# Sequence changes in a minibinder against a Jeotgalibacillus DUF4143 domain-containing protein

The surface covered by the binder on the target, a DUF4143 domain-containing protein from Jeotgalibacillus, lay mostly toward the N-terminal end of the sequence studied. It took in a helical face, the neighbouring strands and the loops around them.

The target sequence, which may be one domain of the protein, was: MSIPKVDFYFGALLSHLVSRGFSPVMKEGGQDRRIYALKNEVDSYLIYAKYSFTPRFKKESRIWTFSFYDTEMEKTLRSRYDSQYLFAFICGEEDLENTEIILLTASEVSECIKTSEAGRKWLTIEMADRKRTLTVRGSAHTGPGYSLKITRSTDQRLEELPTMLF

The starting design, a minibinder of 66 residues, was: QPSPGLYKYTDEELEENSKFLKKNLKAVLEYIKEGNDSKLMREYKKMLEEFLSGISAEQKKRKAQQ

Backbone model:
């Protein structure tokens, strides 16, 4: 393969952002994660983006897992836990056509991974096949009863950026 | 339309992203040529072309103002 697949998964994110009227500029590149700046007339946001293209298939859902390596990520969430950081999880498959973009706030990510706990940090996004309902779980959720439900699309969340951050 | 907010980035940021986007466009064109002509690839190609055109226009505008 002459092109890294990672560029295509991040390309799906870029296409969403540009189609919504943003001009994303990559601040930090890489194979594991990328950071993009988003600017408009009033506000400036950072998007921490990660991809996964190997979902685990269940009977009626698909699950993507994202890993976080160290306390630097947790410190970043704490010190920049304000309205300026967003997290984009690119949920792909071997067929690039089926890529889903999930946009989460820093608050939502922090709730799922809790920065005060030692150990490996991870986050899963489960999408129900029939309803496309999104369930987010993370390493902070060790019991069966807790999860974060996301019902608004990435496009809707992008339109609500100023409101979503209050 | 595809270039809102480009005026807020530095010359260096525009140039670095232009280089990155050109590399990606070349790669996307090769991927399509290899038979991977999908809706996602067509949308990505279109986005890259429009974004690069916007950066080029902004850079030209800045040069004309010197």
């Amino acid at each position: 393969m002459s092109i890294p697949k990672v560029d295509f998964y991040f390309g799906a994110l870029l296409s969403h952002l540009v189609s919504r009227g943003f001009s994303p500029v990559m601040k930090e590149g890489g194979q594991d994660r990328r950071i993009y700046a988003l600017k408009n007339e009033v506000d400036s946001y950072l998007i921490y983006a990660k991809y996964s293209f190997t979902p685990r298939f269940k009977k009626e859902s698909r699950i993507w897992t994202f890993s976080f390596y160290d306390t630097e990520m947790e410190k970043t969430l704490r010190s920049r836990y304000d309205s300026q950081y967003l997290f984009a999880f690119i949920c792909g498959e071997e067929d690039l056509e089926n890529t889903e973009i999930i946009l989460l706030t820093a608050s939502e990510v922090s709730e799922c991974i809790k920065t005060s706990e030692a150990g490996r940090k991870w986050l899963t996004i489960e999408m129900a096949d029939r309803k496309r309902t999104l369930t987010v779980r993370g390493s902070a959720h060790t019991g069966p009863g807790y999860s974060l439900k996301i019902t608004r699309s990435t496009d809707q969340r992008l339109e609500e950026l100023p409101t979503m951050l209050f | 339309q595809p270039s809102p907010g480009l005026y807020k980035y530095t010359d260096e940021e525009l140039e670095e992203n232009s280089k990155f986007l050109k590399k990606n466009l070349k790669a996307v064109l090769e991927y399509i040529k290899e038979g991977n002509d999908s809706k996602l690839m067509r949308e990505y190609k279109k986005m890259l072309e429009e974004f690069l055109s916007g950066i080029s226009a902004e850079q030209k505008k800045r040069k004309a103002q010197q």

All structures and outcomes were computed rather than measured, with each change judged by how a predictive model rated the interface. Each design was made from, and compared with, the best one so far, called the reference. The first reference was the starting design, which the model could not place on the target with confidence. Residues belong to the binder unless marked as the target's.

1. S3→V, in the N-terminal loop, and F20→Y, in helix 1, together gave a better predicted binder, which became the reference. The binder now took up a defined position, with V3 against target S23 and Y20 against target M26. Y20 also formed a hydrogen bond to target R34, which a phenylalanine side chain, lacking the hydroxyl, could not make. This design did not separate the contributions of the two changes.

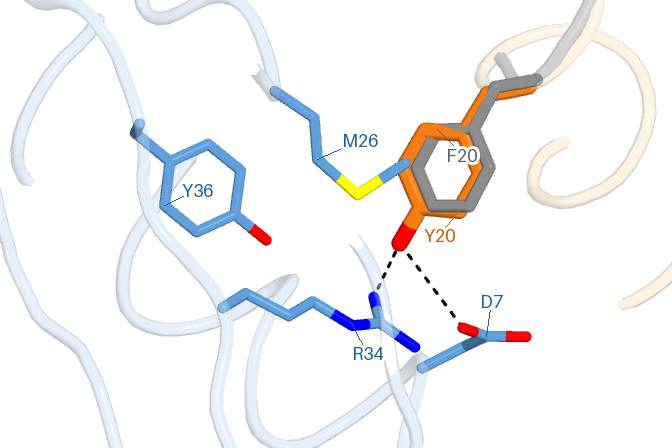
F20→Y beside target D7, M26, R34 and Y36, with the old side chain in gray, the new one in orange and the target's residues in blue. Only one of the repeated predictions is pictured each time, with dashes for its possible hydrogen bonds; the text goes by what most predictions agree on, which may be fewer bonds.

2. L6→M, in the same loop, was predicted to destabilize the complex and was not kept. L6 had rested on target S23, whereas the methionine design had no reliable placement. Both side chains are hydrophobic, so the branched shape of leucine may have suited this spot better than a longer, more flexible chain.

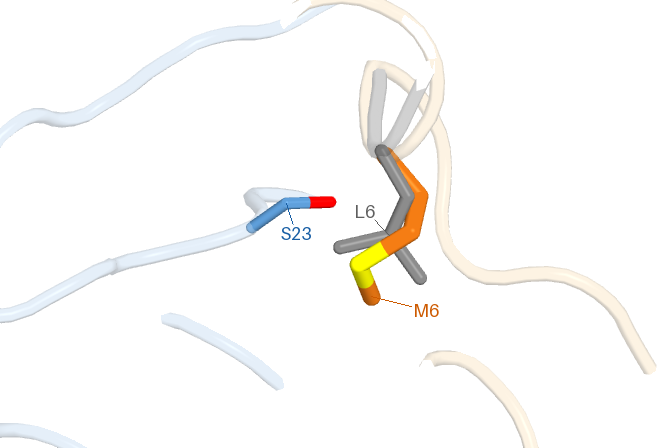
L6→M, shown with target S23.

3. With Y9→N in the loop and F51→M in helix 2, the design was far less likely to bind, by the model. Y9 had lain against target V25 and K39 and hydrogen-bonded to the backbone of target S23, A37 and K39, while F51 had covered target V18, S23 and P24. Without these rings the binding mode became uncertain. Either loss could have been responsible, and the reference stood.

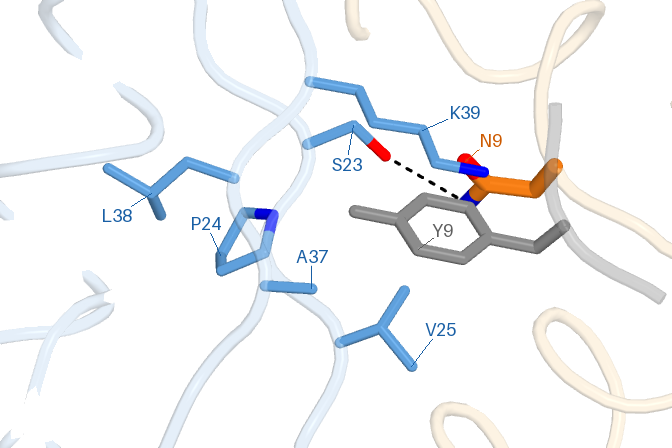
Y9→N among target S23, P24, V25, A37, L38 and K39.

4. L6→Y in the loop and M47→H in helix 2 made a far poorer predicted binder, and both were discarded. In the reference, L6 touched target S23 and M47 lay along target L14, S15 and V18; the new design could not be positioned with confidence. A polar histidine may have been a poor match for that largely hydrophobic patch, although the bulkier residue at position 6 could also have been the cause.

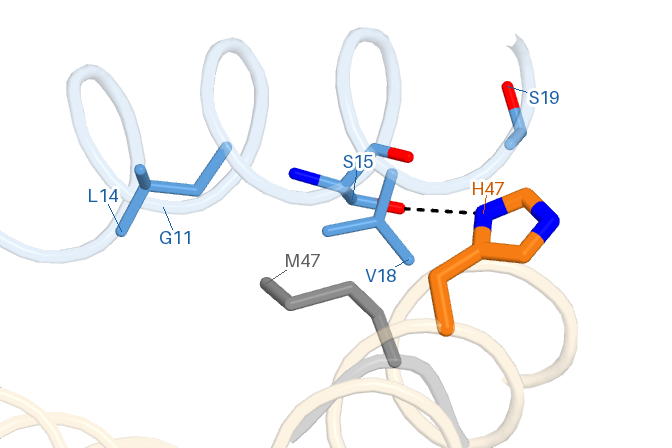
M47→H facing target G11, L14, S15, V18 and S19.

5. The pairing of P4→K in the loop with N17→Q in helix 1 was predicted to stabilize the complex and was carried forward. K4 gave up the proline's packing against target G21 and E41 but kept its backbone hydrogen bond to target S23. Like N17, Q17 touched target V25 and bonded to the backbone of target M26, and it also reached the backbone of target P24, plausibly through its extra methylene. Nearby, Y20 gained contact with target L14 and a hydrogen bond to target Y36. Neither change could be credited alone.

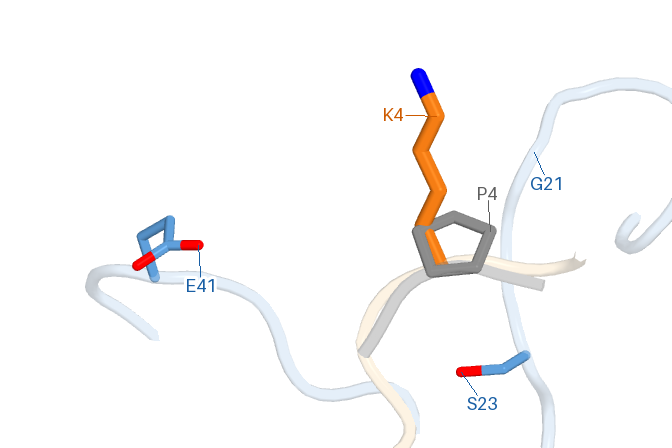
P4→K near target G21, S23 and E41.

6. E43→D, in helix 2, left the predicted stability of the complex about the same, and the reference was retained. Neither residue made lasting contact with the target, so shortening the side chain while keeping its charge apparently mattered little.

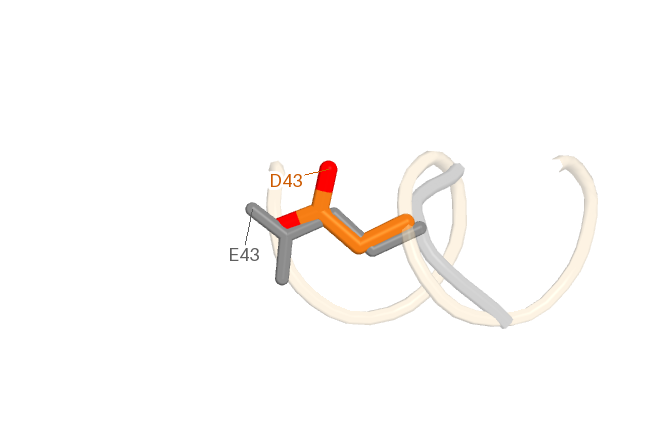
E43→D, with no target residue close enough to be drawn.

7. Y20→F, restoring the starting residue in helix 1, produced a poorer predicted binder. F20 touched target D7 and M26 but lacked the tyrosine's hydrogen bonds to target R34 and Y36 and its packing against target L14 and Y36. Elsewhere, Y9 lost its bond to the backbone of target K39, and Y31 parted from target F8. Only the hydroxyl had been removed, which suggested that it helped to seat helix 1. Y20 stayed.

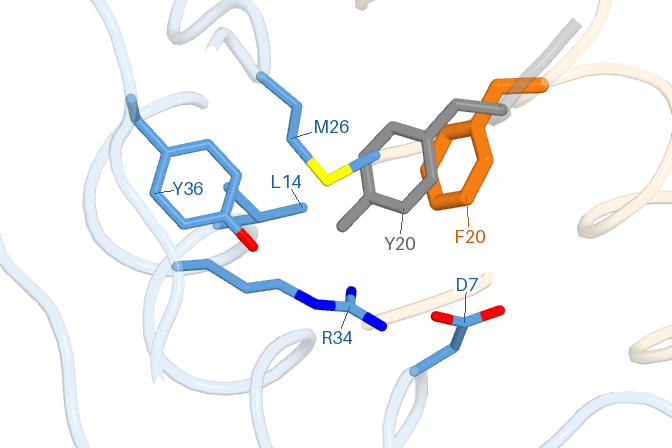
Y20→F, shown with target D7, L14, M26, R34 and Y36.

8. L21→M in helix 1, combined with F51→A in helix 2, was predicted to destabilize the complex greatly, and neither was kept. L21 had only grazed target L14, whereas F51 had packed against target V18, S23 and P24. The model no longer settled on a binding mode. Removal of the ring seemed the likelier cause, but the changes were not tested apart.

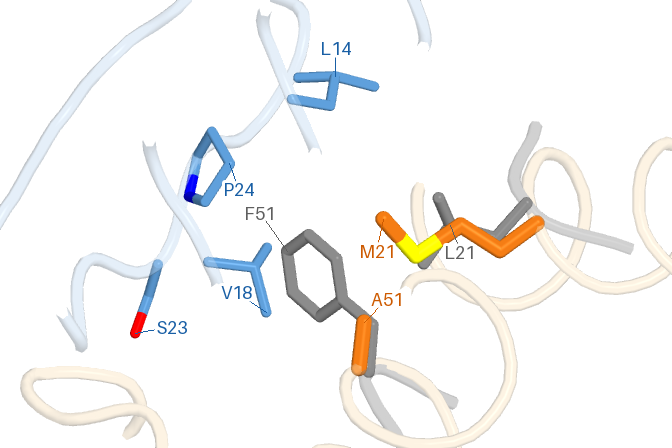
F51→A and L21→M beside target L14, V18, S23 and P24.

9. S38→T, in the loop between the helices, and R62→I, in helix 2, made the design more likely to bind, by the model, and it became the reference. T38 brushed target E97 as lightly as the serine had, and neither residue at position 62 was in regular contact with the target. The contacts did not explain the gain.

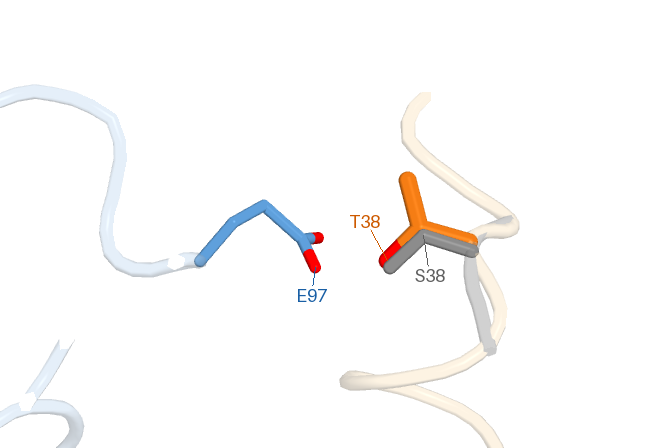
S38→T next to target E97.

10. F51→M, this time alone, yielded a far poorer predicted binder and was dropped. With the ring gone from target V18, S23 and P24, the binder's placement was again uncertain. Hydrophobicity alone therefore seemed insufficient at this helix 2 position, where a broad, rigid ring may have been needed. This change could have accounted for the outcome of design 3, leaving the effect of Y9→N unknown.

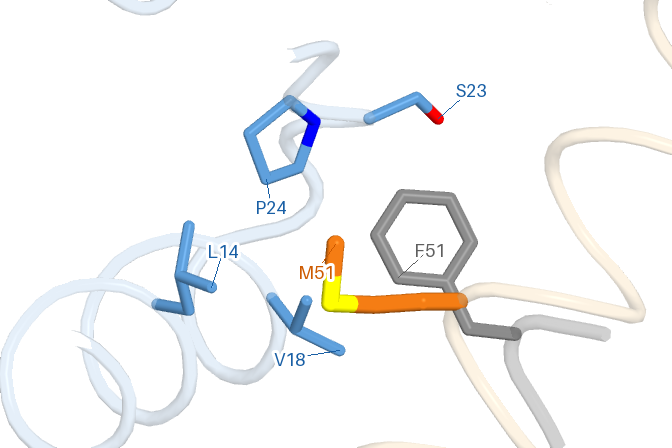
F51→M facing target L14, V18, S23 and P24.

11. N24→F, in helix 1, was predicted to stabilize the complex and entered the reference. The asparagine had touched only target D7, whereas the phenylalanine spread across target D7, F8, G11 and L14. Glycine has no side chain, so target G11 probably left room for a ring to settle among its hydrophobic neighbours. The gain came even though Y20 lost its hydrogen bond to target R34 and V28 its contact with target F8.

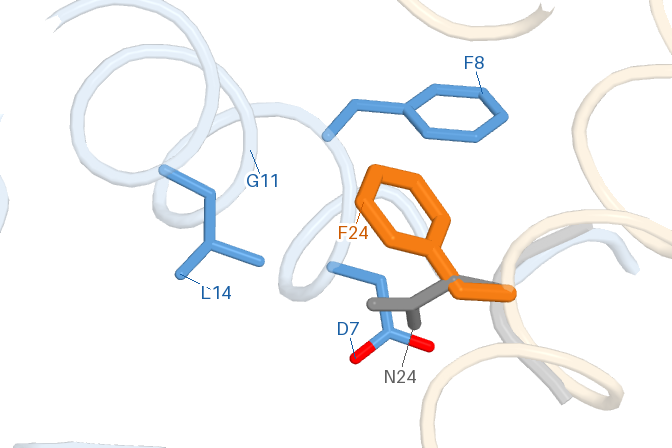
N24→F against target D7, F8, G11 and L14.

12. After E12→K in helix 1 and K60→A in helix 2, the design was about as likely to bind as the reference, by the model. Neither position engaged the target consistently before or after, which may explain why reversing one charge and removing another had little effect. The changes were not adopted.

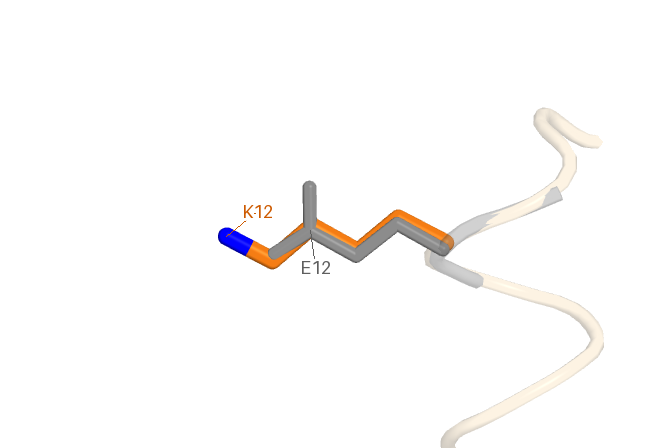
E12→K, with no target residue near enough to appear.

13. E13→D in helix 1 and L40→G in helix 2 were together predicted to destabilize the complex severely and were set aside. D13 preserved the salt bridge to target K27, but G40 lost the leucine's packing against target L96 and scarcely reached target E97. Y9 gained contact with target S23, while the hydrogen bonds from Y7 to target E41 and from Y20 to target Y36 disappeared, as did the contact of F24 with target L14. Glycine removes hydrophobic surface and tends to loosen helices, making it the more probable cause, though the shorter acid may have contributed.

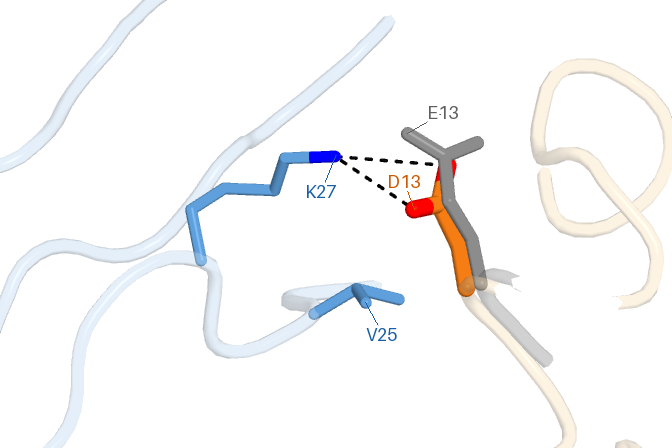
E13→D near target V25 and K27.

14. E15→S and K19→E, both in helix 1, gave neither a better nor a poorer predicted binder, so the reference remained. The old and new residues alike had no persistent target partner. Elsewhere, V28 regained contact with target F8 and L40 lost contact with target E97, with no evident net effect.

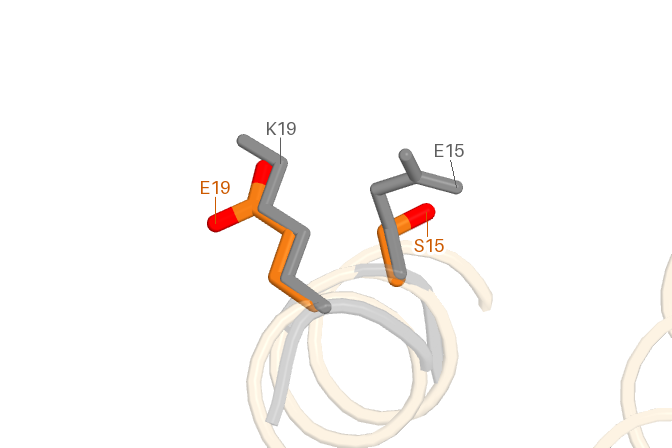
E15→S and K19→E, with no target residue close enough to be shown.

15. E43→D, repeated on the newer reference, again made no appreciable difference to predicted stability and was not retained. This helix 2 position still had no stable contact with the target. Y31 lost its contact with target I3, apparently at little cost.

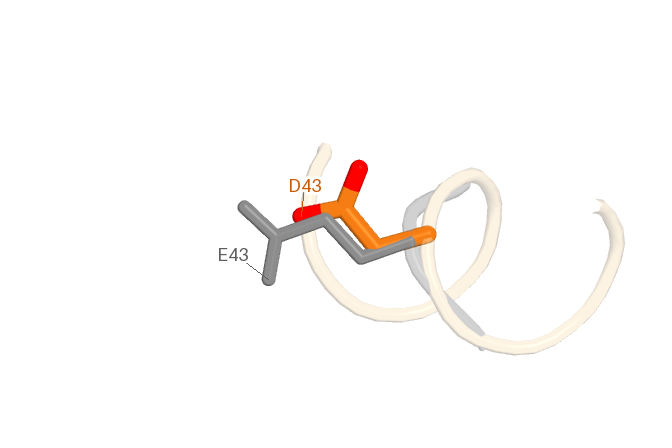
E43→D, drawn without target residues because none lay close enough.

16. G5→N, in the N-terminal loop, gave a better predicted binder and was adopted. The glycine had only skimmed target S23, whereas the asparagine lay against target K39 and N40 and hydrogen-bonded to the backbone of target K39. Beside it, K4 gained a backbone-to-backbone hydrogen bond with target G21, suggesting a more firmly anchored loop. Farther off, A27 met target K5 and V28 met target F8, while Y31 separated from target I3 and L40 from target E97.

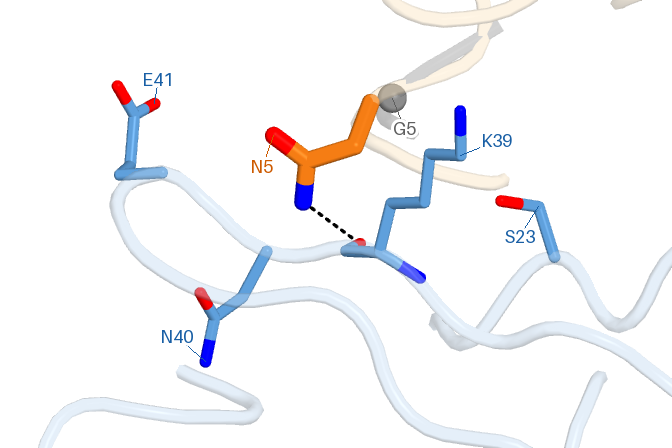
G5→N among target S23, K39, N40 and E41.

17. L6→D in the loop and Y20→R in helix 1 left the design much less likely to bind, by the model. D6 did not maintain the leucine's contact with target S23, and R20 kept target M26 but lost target L14 and Y36. The binder shifted, breaking the hydrogen bonds of K4 to target G21 and S23 and of N5 to target K39. New contacts of Y7, Y31 and E34 with target K27, I3 and M1, respectively, did not compensate. Charged side chains probably suited one or both sites poorly, and the reference was unchanged.

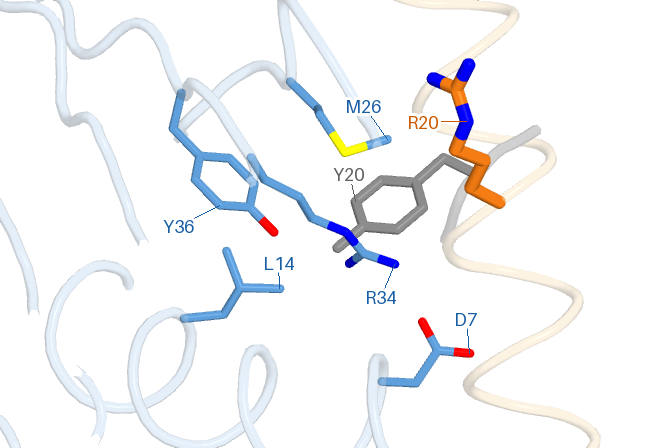
Y20→R beside target D7, L14, M26, R34 and Y36.

18. Q17→E in helix 1 and F51→I in helix 2 were predicted to destabilize the complex and were not kept. E17 still touched target V25 and bonded to the backbone of target M26, but no longer to that of target P24, consistent with a carboxylate's inability to donate a hydrogen bond. I51 reached target V18 but not target S23 or P24. N5 and Y20 also lost their hydrogen bonds to target K39 and Y36, respectively, and F24 left target L14. Either change could have caused the decline.

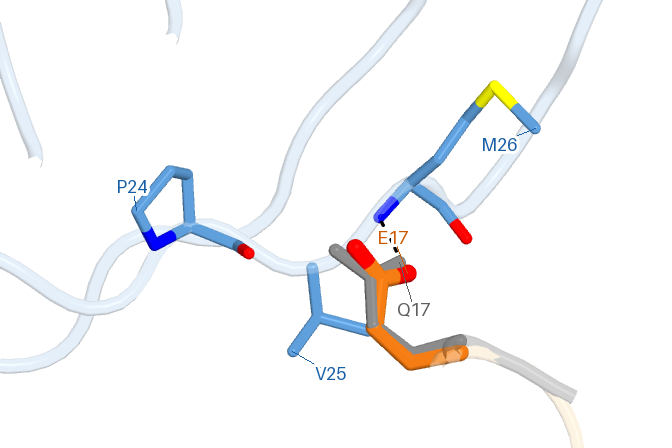
Q17→E along target P24, V25 and M26.

Design 16 was the best overall, a far better predicted binder than the start, with a confidently modelled interface. It carried S3→V, P4→K, G5→N, N17→Q, F20→Y, N24→F, S38→T and R62→I.

Its sequence was: QPVKNLYKYTDEELEEQSKYLKKFLKAVLEYIKEGNDTKLMREYKKMLEEFLSGISAEQKKIKAQQ

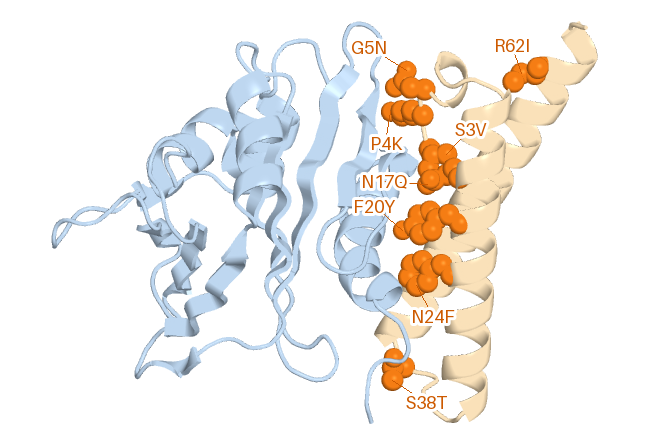
The whole final complex, with the target in pale blue, the binder in pale orange and the side chains that differ from the start as orange spheres.

Against this target, the predictions favored large hydrophobic side chains over the helical face and its adjoining loop. The clearest cases were F24, over target F8, G11 and L14, and F51, over target V18, S23 and P24. Position 20 was best served by tyrosine, with a ring for target L14 and M26 and a hydroxyl for target Y36. A27, V28, Y31, M41 and Y44 surrounded target F8, M47 lay on target L14, S15 and V18, and L40 met target L96, although none of these was tested alone.

Along the target's strands and loops, the predictions favored neutral polar side chains able to hydrogen-bond to the backbone: asparagine at position 5 and, on less direct evidence, glutamine at 17 and tyrosine at 9. Leucine was preferred at position 6, against target S23. Packing by V3, backbone hydrogen bonds from K4 and K8, and the salt bridge from E13 to target K27 completed this side of the interface.

The predictions disfavored methionine at position 6 or 51 and removal of the hydroxyl at 20. Designs with a charge at 6, 17 or 20, glycine at 40, histidine at 47, or alanine or isoleucine at 51 were also poorer predicted binders, though these changes were seen only in pairs. The changes tried away from the interface at positions 12, 15, 19, 43 and 60 made little predicted difference.